Client: What chemical problem does this site on an archaeal alpha/beta hydrolase pose?

Consultant: It consists largely of loops, with nonpolar patches scattered among charges of both signs. A binder has to cover those patches while satisfying the polar groups around them.

Client: Here is the target: MNCIILHGCSRSPGEAERILVKEADRYWIFWVRRELERRGVEAATPTIPEHWKMEYEIFKREFEKLRVDEETVLVGHSCTTAFLVRWLGESGRRVKKLILVAPWKFPGSVDLFNFEVDEGIRKRVGEIVFFTSDNESELGKRSLEIFHRALDGEVIELPGRGHYDPDEMGPEFPELLEVILR

And here is the starting minibinder, of 93 residues: SNKFDKLLKLVDKAAEKLPEPLADLLYFLLWVFESPSPEPNDVIYSLEYFLEKNPEYKDLVDELIKIVEEGEDPEEVFKEIKKAMLEYAKKNQ

The two are predicted to dock like this:
Amino acid sequence: MNCIILHGCSRSPGEAERILVKEADRYWIFWVRRELERRGVEAATPTIPEHWKMEYEIFKREFEKLRVDEETVLVGHSCTTAFLVRWLGESGRRVKKLILVAPWKFPGSVDLFNFEVDEGIRKRVGEIVFFTSDNESELGKRSLEIFHRALDGEVIELPGRGHYDPDEMGPEFPELLEVILR
Amino acid sequence: SNKFDKLLKLVDKAAEKLPEPLADLLYFLLWVFESPSPEPNDVIYSLEYFLEKNPEYKDLVDELIKIVEEGEDPEEVFKEIKKAMLEYAKKNQ
Repeated sequence: MNCIILHGCSRSPGEAERILVKEADRYWIFWVRRELERRGVEAATPTIPEHWKMEYEIFKREFEKLRVDEETVLVGHSCTTAFLVRWLGESGRRVKKLILVAPWKFPGSVDLFNFEVDEGIRKRVGEIVFFTSDNESELGKRSLEIFHRALDGEVIELPGRGHYDPDEMGPEFPELLEVILR
Repeated sequence: SNKFDKLLKLVDKAAEKLPEPLADLLYFLLWVFESPSPEPNDVIYSLEYFLEKNPEYKDLVDELIKIVEEGEDPEEVFKEIKKAMLEYAKKNQ
């Protein structure tokens, strides 16, 4: 088993530098990676260059450098939930788990989000889990509905997590770690 | 929920009156303004990227950048952006 954890989209190069470099210790993706590695699980948190442009090929080019097979656990956050769903639909690949933290698919005509969800993903993924919060935005709620209607899967709602951004929640995510390892 | 959820119904209505590129920009900017600490440069970067893809909107984008640079309250800035986009669409019908 290996785990790939994709960061969400920053709004600009400046926000990306702050969140992914200067304040990285606040972002739960790096805490989860470290906890997996302590347990002997191979884990990666690749940095997607220019992700604020929200162009599918930027994400795909970087993601496809990594080993993905039937024992892989995929974790997306925000915009990268849409990337993972699209990639699984188009590639036809099988993975062990798909975990979607704060699903996001708006605006629908932006390149990254401009796709129809392949319901066939249900048959190619061993377990599908969504994380949402009781204070997620309305566009986040609409995004969850789009993905959940097509993919089914368990929905876990946690209090006070907002959009699961480092600015909205703490640096640790034990509930996600449990879902990865179970 | 975030501070801009109350604006979403108004954004939905505005989007019906906008050409698709501008409607998309308005939803995208709502997401940018949802940041707990939106910075003017983040908004300006989004506007400049939109202009790169949609060069026919240069005059509008220049106006929107000025609104962002001169504004203080993010909610009021967003409302001014929406108003400017709607006015632009009416003038170019």

Consultant: Every structure and outcome we discuss is computed, not measured. The residues being changed are the binder's, and the partners they touch are the target's. Each variant builds on the incumbent, the best design so far.

Client: What about Asp5 to Gln, Tyr27 to Ile, Phe28 to Asp and Pro36 to Ile?

Consultant: Asp5 touches Ser137 and Glu138, both helix 2 rings meet Pro107, Phe28 also covers Met54, and Pro36 meets Glu168. Predicted affinity falls, and the variant cannot be placed reliably. Putting a charge against a nonpolar patch may contribute.

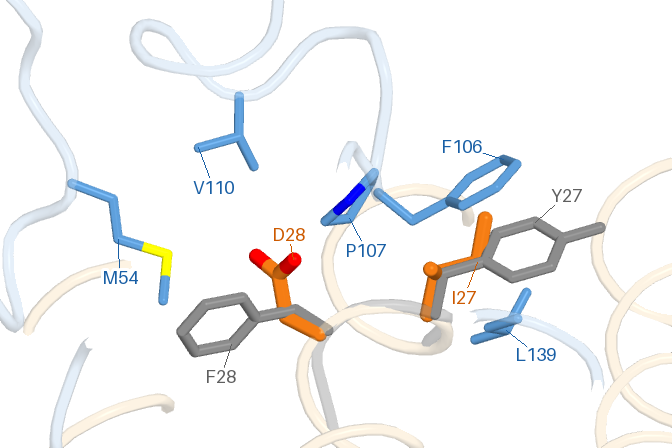
Phe28 to Asp and Tyr27 to Ile, overlaid on the earlier pose near Met54 and Pro107, with old side chains gray, new ones orange and target residues blue. Each close-up shows one of several predicted models, with close polar atoms joined by dashes; a bond that most other predictions lack is treated as absent in the text.

Client: And Leu8 to Ala with Tyr49 to Leu?

Consultant: Leu8, in helix 1, rests against Glu138, Leu139 and Arg142. Tyr49, in helix 3, touches target Lys53 and hydrogen-bonds to Glu55. Predicted affinity rises, making this the incumbent. Ala8 keeps only Glu138 and Leu49 has no lasting partner, so the contacts don't explain the gain.

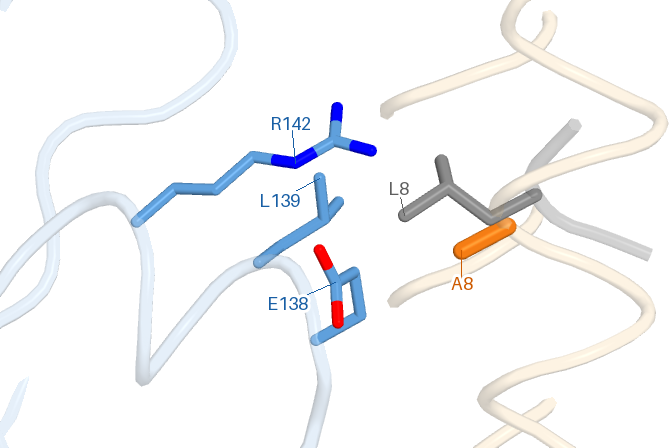
Leu8 to Ala beside Glu138, Leu139 and Arg142.

Client: How about Ala8 to Glu, Phe28 to Tyr, Ser35 to Thr and Asp42 to Pro?

Consultant: Ala8 touches Glu138, Phe28 Met54 and Ser35 Arg11, while Asp42 hydrogen-bonds to Ser12. Here predicted affinity falls. Tyr28 adds Pro107, and Thr35 and Pro42 touch Arg11, but the Ser12 bond goes. Repulsion between Glu8 and target Glu138, or proline straining helix 3, could be responsible.

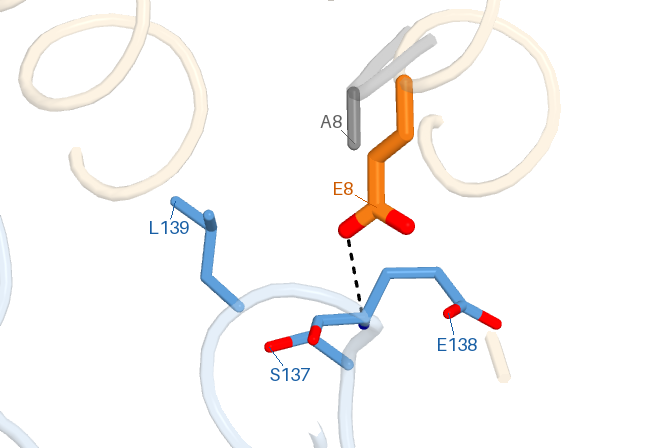
Ala8 to Glu near Ser137, Glu138 and Leu139.

Client: Asp24 to Val with Trp31 to Ile?

Consultant: In helix 2, Asp24 hydrogen-bonds to Ser109, and Trp31 nestles among Cys9, Arg11, Met54 and Trp104. Predicted affinity falls sharply, with no trustworthy pose. Isoleucine probably cannot fill the broad indole's place, though neither change is isolated.

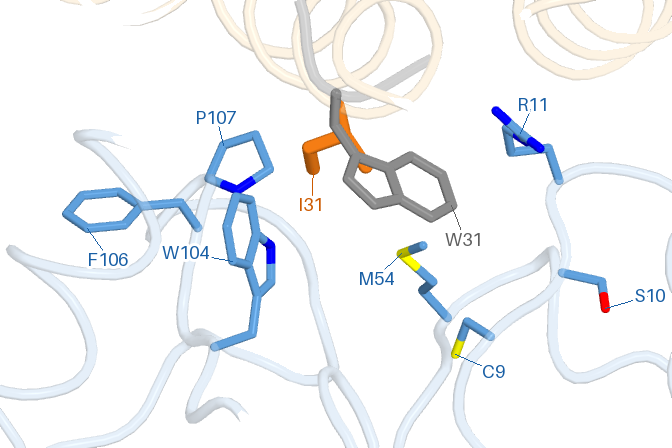
Trp31 to Ile among Cys9, Arg11, Met54 and Trp104.

Client: What of Asp24 to Glu with Tyr45 to Leu?

Consultant: Asp24 has its Ser109 bond; Tyr45, in helix 3, lies on Ser12, Pro13 and Trp52, hydrogen-bonding to that tryptophan. The pair lowers predicted affinity and leaves the placement uncertain. Losing the flat ring is a plausible cause.

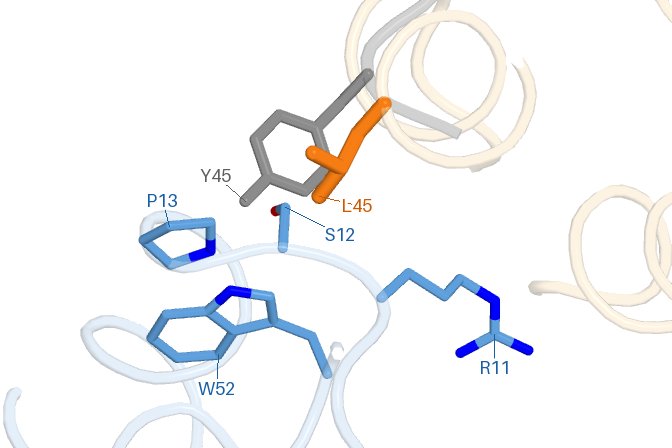
Tyr45 to Leu beside Ser12, Pro13 and Trp52.

Client: And Phe28 to Thr alone?

Consultant: Phe28 leans on Met54. Predicted affinity rises, and the change is kept. Thr28 only grazes Pro107, but binder Pro36 gains contact with Asp167, and binder Asp42 with Arg11. A smaller side chain may let the rest settle closer.

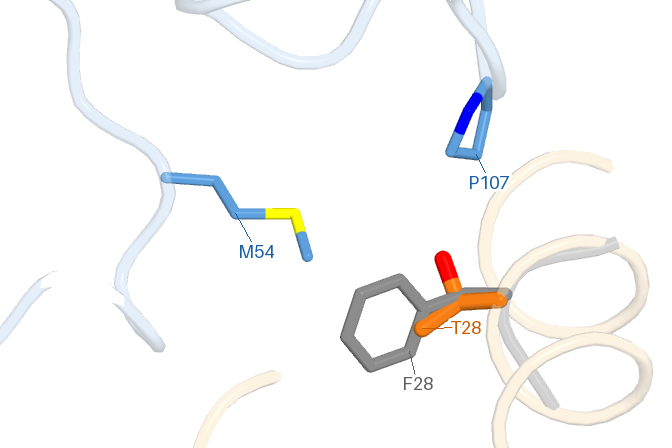
Phe28 to Thr near Met54 and Pro107.

Client: What about Ala8 to Leu, Asp24 to Gly, Ser35 to Lys and Leu49 to Tyr?

Consultant: Ala8 touches Glu138, Asp24 meets Pro107 and Ser109, the loop's Ser35 touches Arg11, and Leu49 brushes Trp52. Predicted affinity rises, so all four carry forward. Leu8 and Tyr49 recover their original contacts, while Gly24 hardly reaches the target. Lys35, despite lying against positive Arg11, hydrogen-bonds to the Cys9 backbone and forms a salt bridge with Glu15. That pairing may help, but the credit cannot be divided.

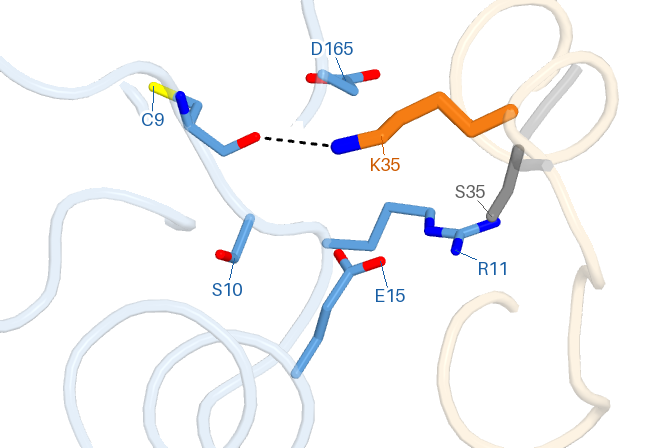
Ser35 to Lys among Cys9, Arg11, Glu15 and Asp165.

Client: Tyr45 to Trp?

Consultant: Tyr45 touches Pro13 and hydrogen-bonds to Trp52. Predicted affinity holds about level, and the incumbent stays. Trp45 touches both and adds target Lys53, so extra surface perhaps offsets the lost bond.

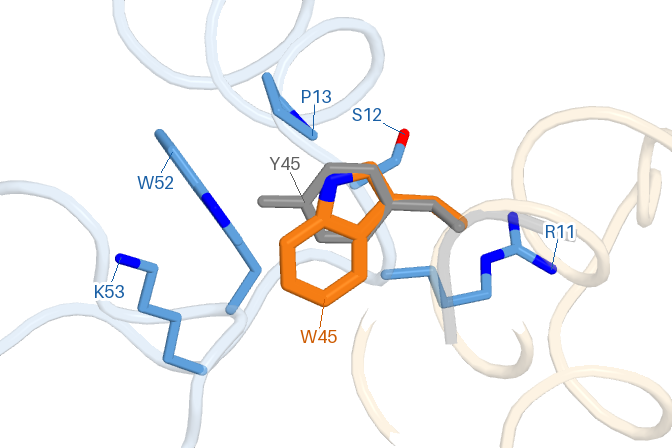
Tyr45 to Trp beside target Pro13, Trp52 and Lys53.

Client: And Pro38 to Val?

Consultant: This loop proline only skims Arg11. With valine, predicted affinity falls. The contact is just as faint, although binder Tyr27 loses Phe106. Proline's rigidity may be holding the loop in shape.

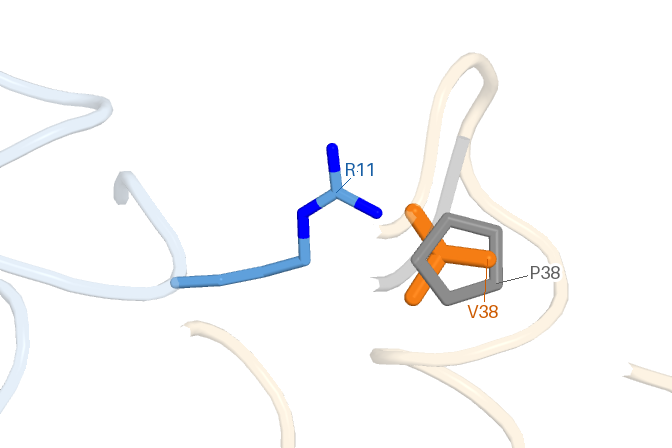
Pro38 to Val near Arg11.

Client: How about Leu8 to Glu with Glu20 to Gln?

Consultant: Leu8 covers Glu138, Leu139 and Arg142, and the Glu20 backbone bonds to Ser109. Predicted affinity falls. Gln20 keeps that bond, and Glu8 bonds to the backbone of Glu138 and Leu139, but binder Asp5 loses contacts there. A carboxylate seems a poor substitute for leucine's packing.

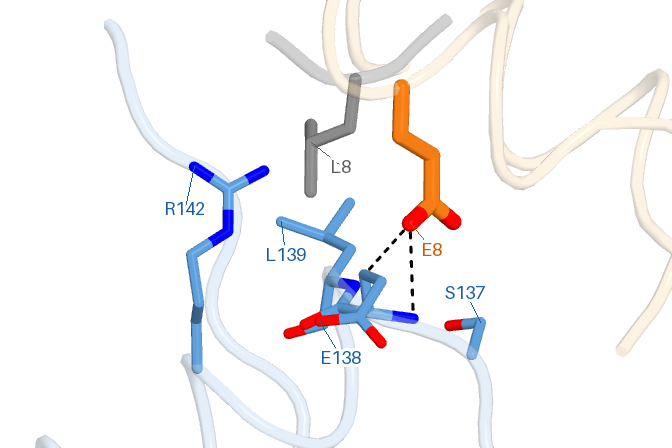
Leu8 to Glu beside Glu138, Leu139 and Arg142.

Client: Lys35 to Ser with Tyr49 to Arg?

Consultant: Lys35 engages Cys9, Arg11 and Glu15; Tyr49 engages target Lys53 and Glu55. There is a fall in predicted affinity. Ser35 retains only Arg11, and Arg49 gives up the Glu55 bond while putting positive charge beside target Lys53. Either change could hurt.

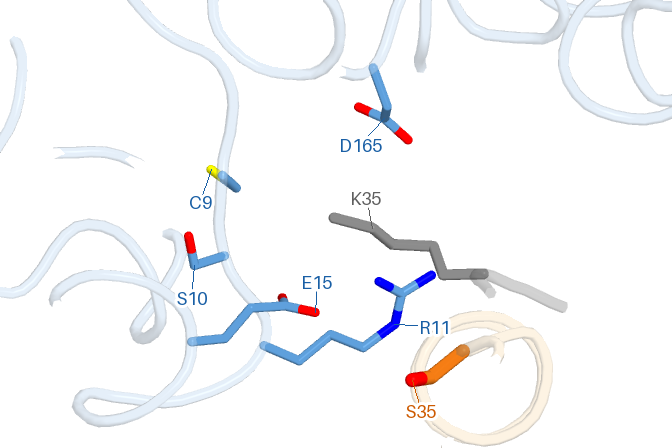
Lys35 to Ser near Cys9, Arg11 and Glu15.

Client: What of Asp12 to Glu, Glu34 to Gln, Tyr45 to Lys and Lys53 to Glu?

Consultant: Asp12 forms a salt bridge with Arg142, as binder Lys53 does with Glu55. Glu34 bonds to Ser137, and Tyr45 covers Pro13 and Trp52. Predicted affinity falls steeply, and no dependable pose emerges. Reversing the charge facing Glu55 and removing the ring are both suspects.

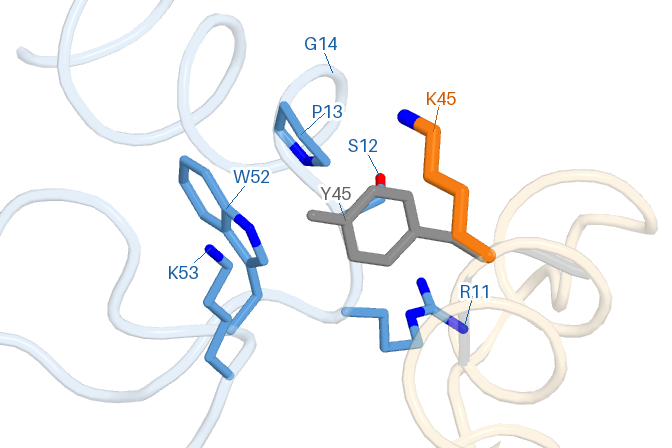
Tyr45 to Lys, overlaid on the earlier pose near Pro13 and Trp52.

Client: And Pro38 to Ser with Ser46 to Ala?

Consultant: Both old residues just brush Arg11. Predicted affinity falls. Ser38 gains a hydrogen bond to Arg11, Ala46 has no stable contact, and binder Glu34 and Lys35 lose bonds to Ser137 and Arg11 respectively. A looser loop may cost more than the new bond repays.

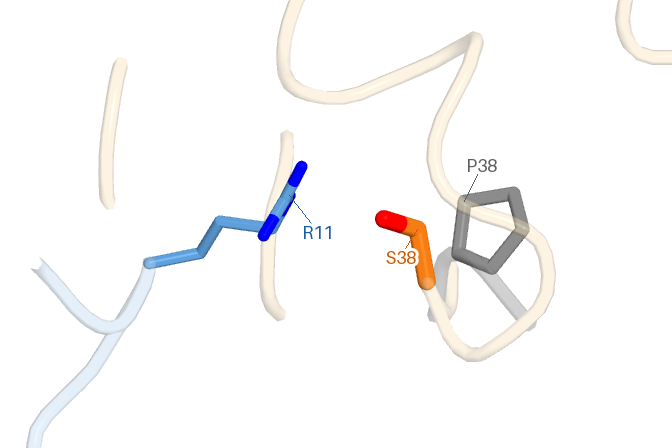
Pro38 to Ser beside Arg11.

Client: Asp12 to Ser, Pro38 to Met, Asp42 to Gly and Lys53 to Val?

Consultant: Asp12, Asp42 and binder Lys53 pair with the opposite charges of Arg142, Arg11 and Glu55, while Pro38 skims Arg11. Predicted affinity falls a long way, with the pose unresolved. Removing those salt bridges probably contributes.

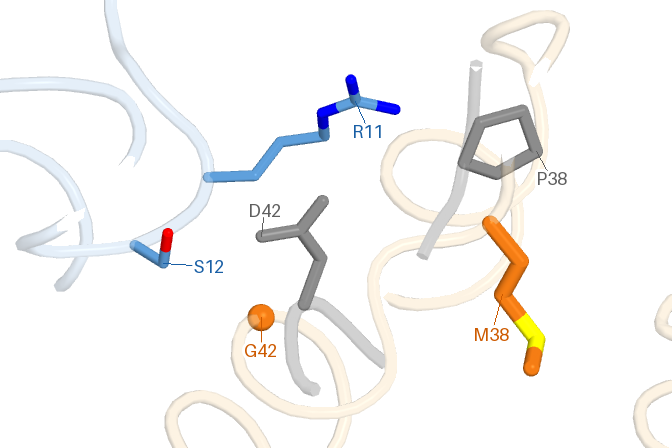
Asp42 to Gly and Pro38 to Met near Arg11 and Ser12.

Client: What about Asp12 to Val, Lys35 to Thr, Tyr45 to Met and Tyr49 to Asn?

Consultant: Asp12 and Lys35 pair with Arg142 and Glu15, and the tyrosines hydrogen-bond to Trp52 and Glu55. The fall in predicted affinity is large. Val12 scarcely reaches Arg142, Thr35 touches Arg11, Met45 covers Ser12, Pro13 and Trp52, and Asn49 meets target Lys53. This packing apparently cannot replace the lost polar bonds.

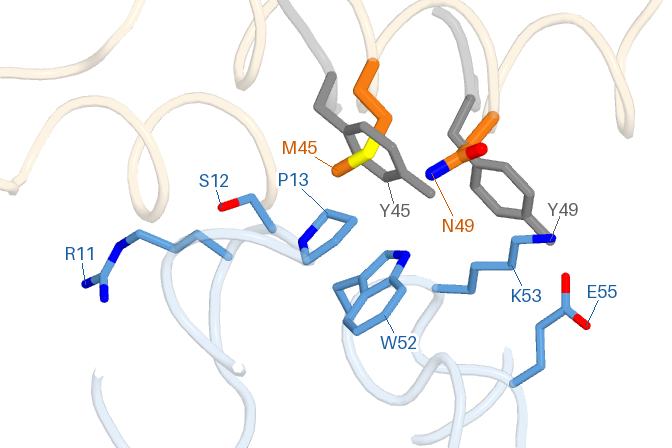
Tyr45 to Met and Tyr49 to Asn near target Pro13, Trp52, Lys53 and Glu55.

Client: And Ala23 to Val with Tyr45 to Trp?

Consultant: Ala23, in helix 2, has no consistent partner; Tyr45 meets Pro13 and Trp52. Predicted affinity rises, giving a new incumbent. Val23 reaches Gly108, and Trp45 covers Ser12, Pro13 and Trp52. Since Trp45 alone is about neutral, valine probably makes the difference, alone or with it, by packing where glycine leaves the target backbone exposed.

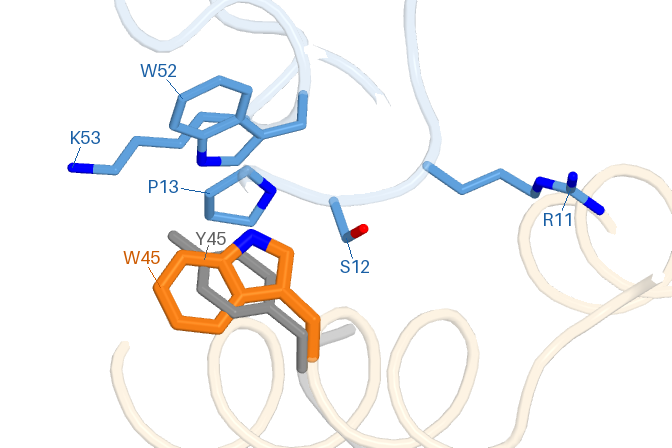
Tyr45 to Trp beside Ser12, Pro13 and Trp52.

Client: Glu20 to Asp with Thr28 to Tyr?

Consultant: Glu20 grazes Gly108 and Ser109, and Thr28 grazes Met54, Phe106 and Val110. Predicted affinity falls. The Asp20 backbone bonds to Ser109, while Tyr28 presses on Met54 and Phe106 and bonds to the Trp52 backbone. However, binder Trp31 loses Ser10 and Lys35 its Cys9 bond, suggesting that bulk here disturbs neighbouring contacts.

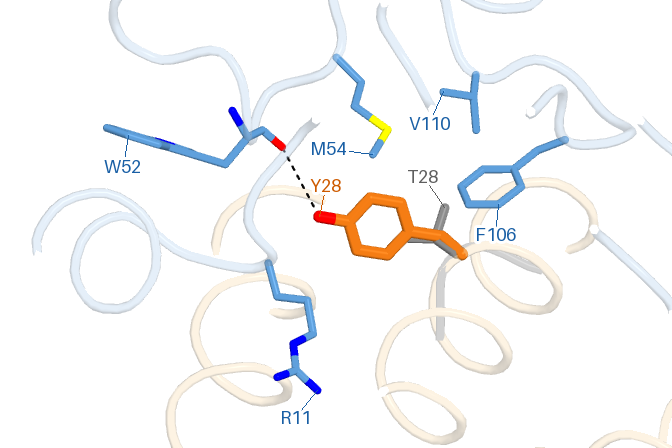
Thr28 to Tyr among Trp52, Met54 and Phe106.

Client: How about Glu20 to Met with Asp42 to Tyr?

Consultant: Glu20 skims Gly108 and Ser109; Asp42 pairs with Arg11 and bonds to Ser12, close to Glu15. The changes lower predicted affinity. Met20 engages Gly108 and Ser109, and Tyr42 lies along Arg11, Ser12 and Pro13. But the salt bridge goes and binder Trp31 loses Trp104, which may outweigh the added packing.

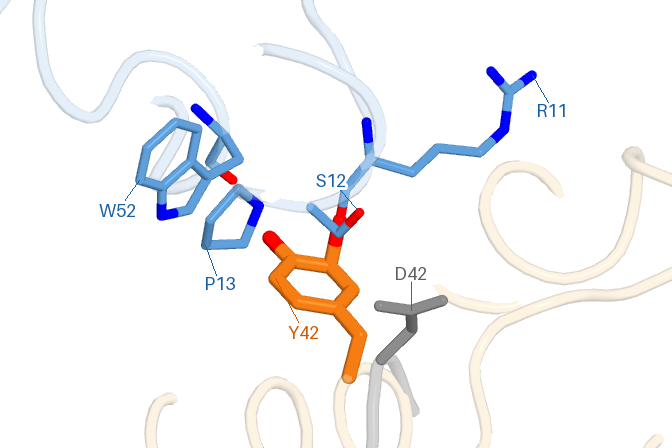
Asp42 to Tyr near Arg11, Ser12 and Pro13, with the old binder overlaid on the new pose.

Client: Which design comes out best overall?

Consultant: The incumbent carrying Val23, Gly24, Thr28, Lys35 and Trp45: SNKFDKLLKLVDKAAEKLPEPLVGLLYTLLWVFEKPSPEPNDVIWSLEYFLEKNPEYKDLVDELIKIVEEGEDPEEVFKEIKKAMLEYAKKNQ

Its predicted affinity is far above the starting design's, and its interface is modelled with confidence.

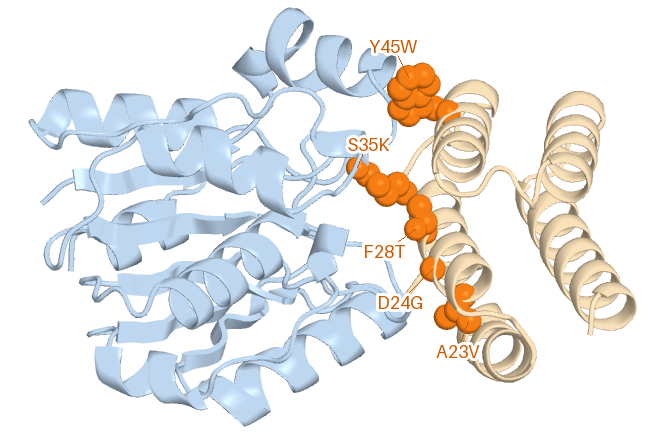
The final complex, with the target pale blue, the binder pale orange and side chains that differ from the start as orange spheres.

Client: So what does this target want from a binder?

Consultant: The predictions favor aromatic anchors surrounded by matched charges. Binder Trp31 sits among Arg11, Met54 and Trp104, Tyr27 covers Phe106 and Pro107, and tyrosine or tryptophan at 45 covers Pro13 and Trp52. Acids at 12 and 42 face Arg142 and Arg11, Lys35 faces Glu15 and Asp165, and binder Lys53 and Tyr49 share Glu55. Much of this rests on combined changes, so individual contributions are inferred.

They also favor valine at 23, a compact threonine at 28, proline at 38, and leucine or alanine at 8. They argue against acids at 8 or 28, rings at 28, nonaromatic replacements at 31 or 45, and giving up salt bridges for extra packing.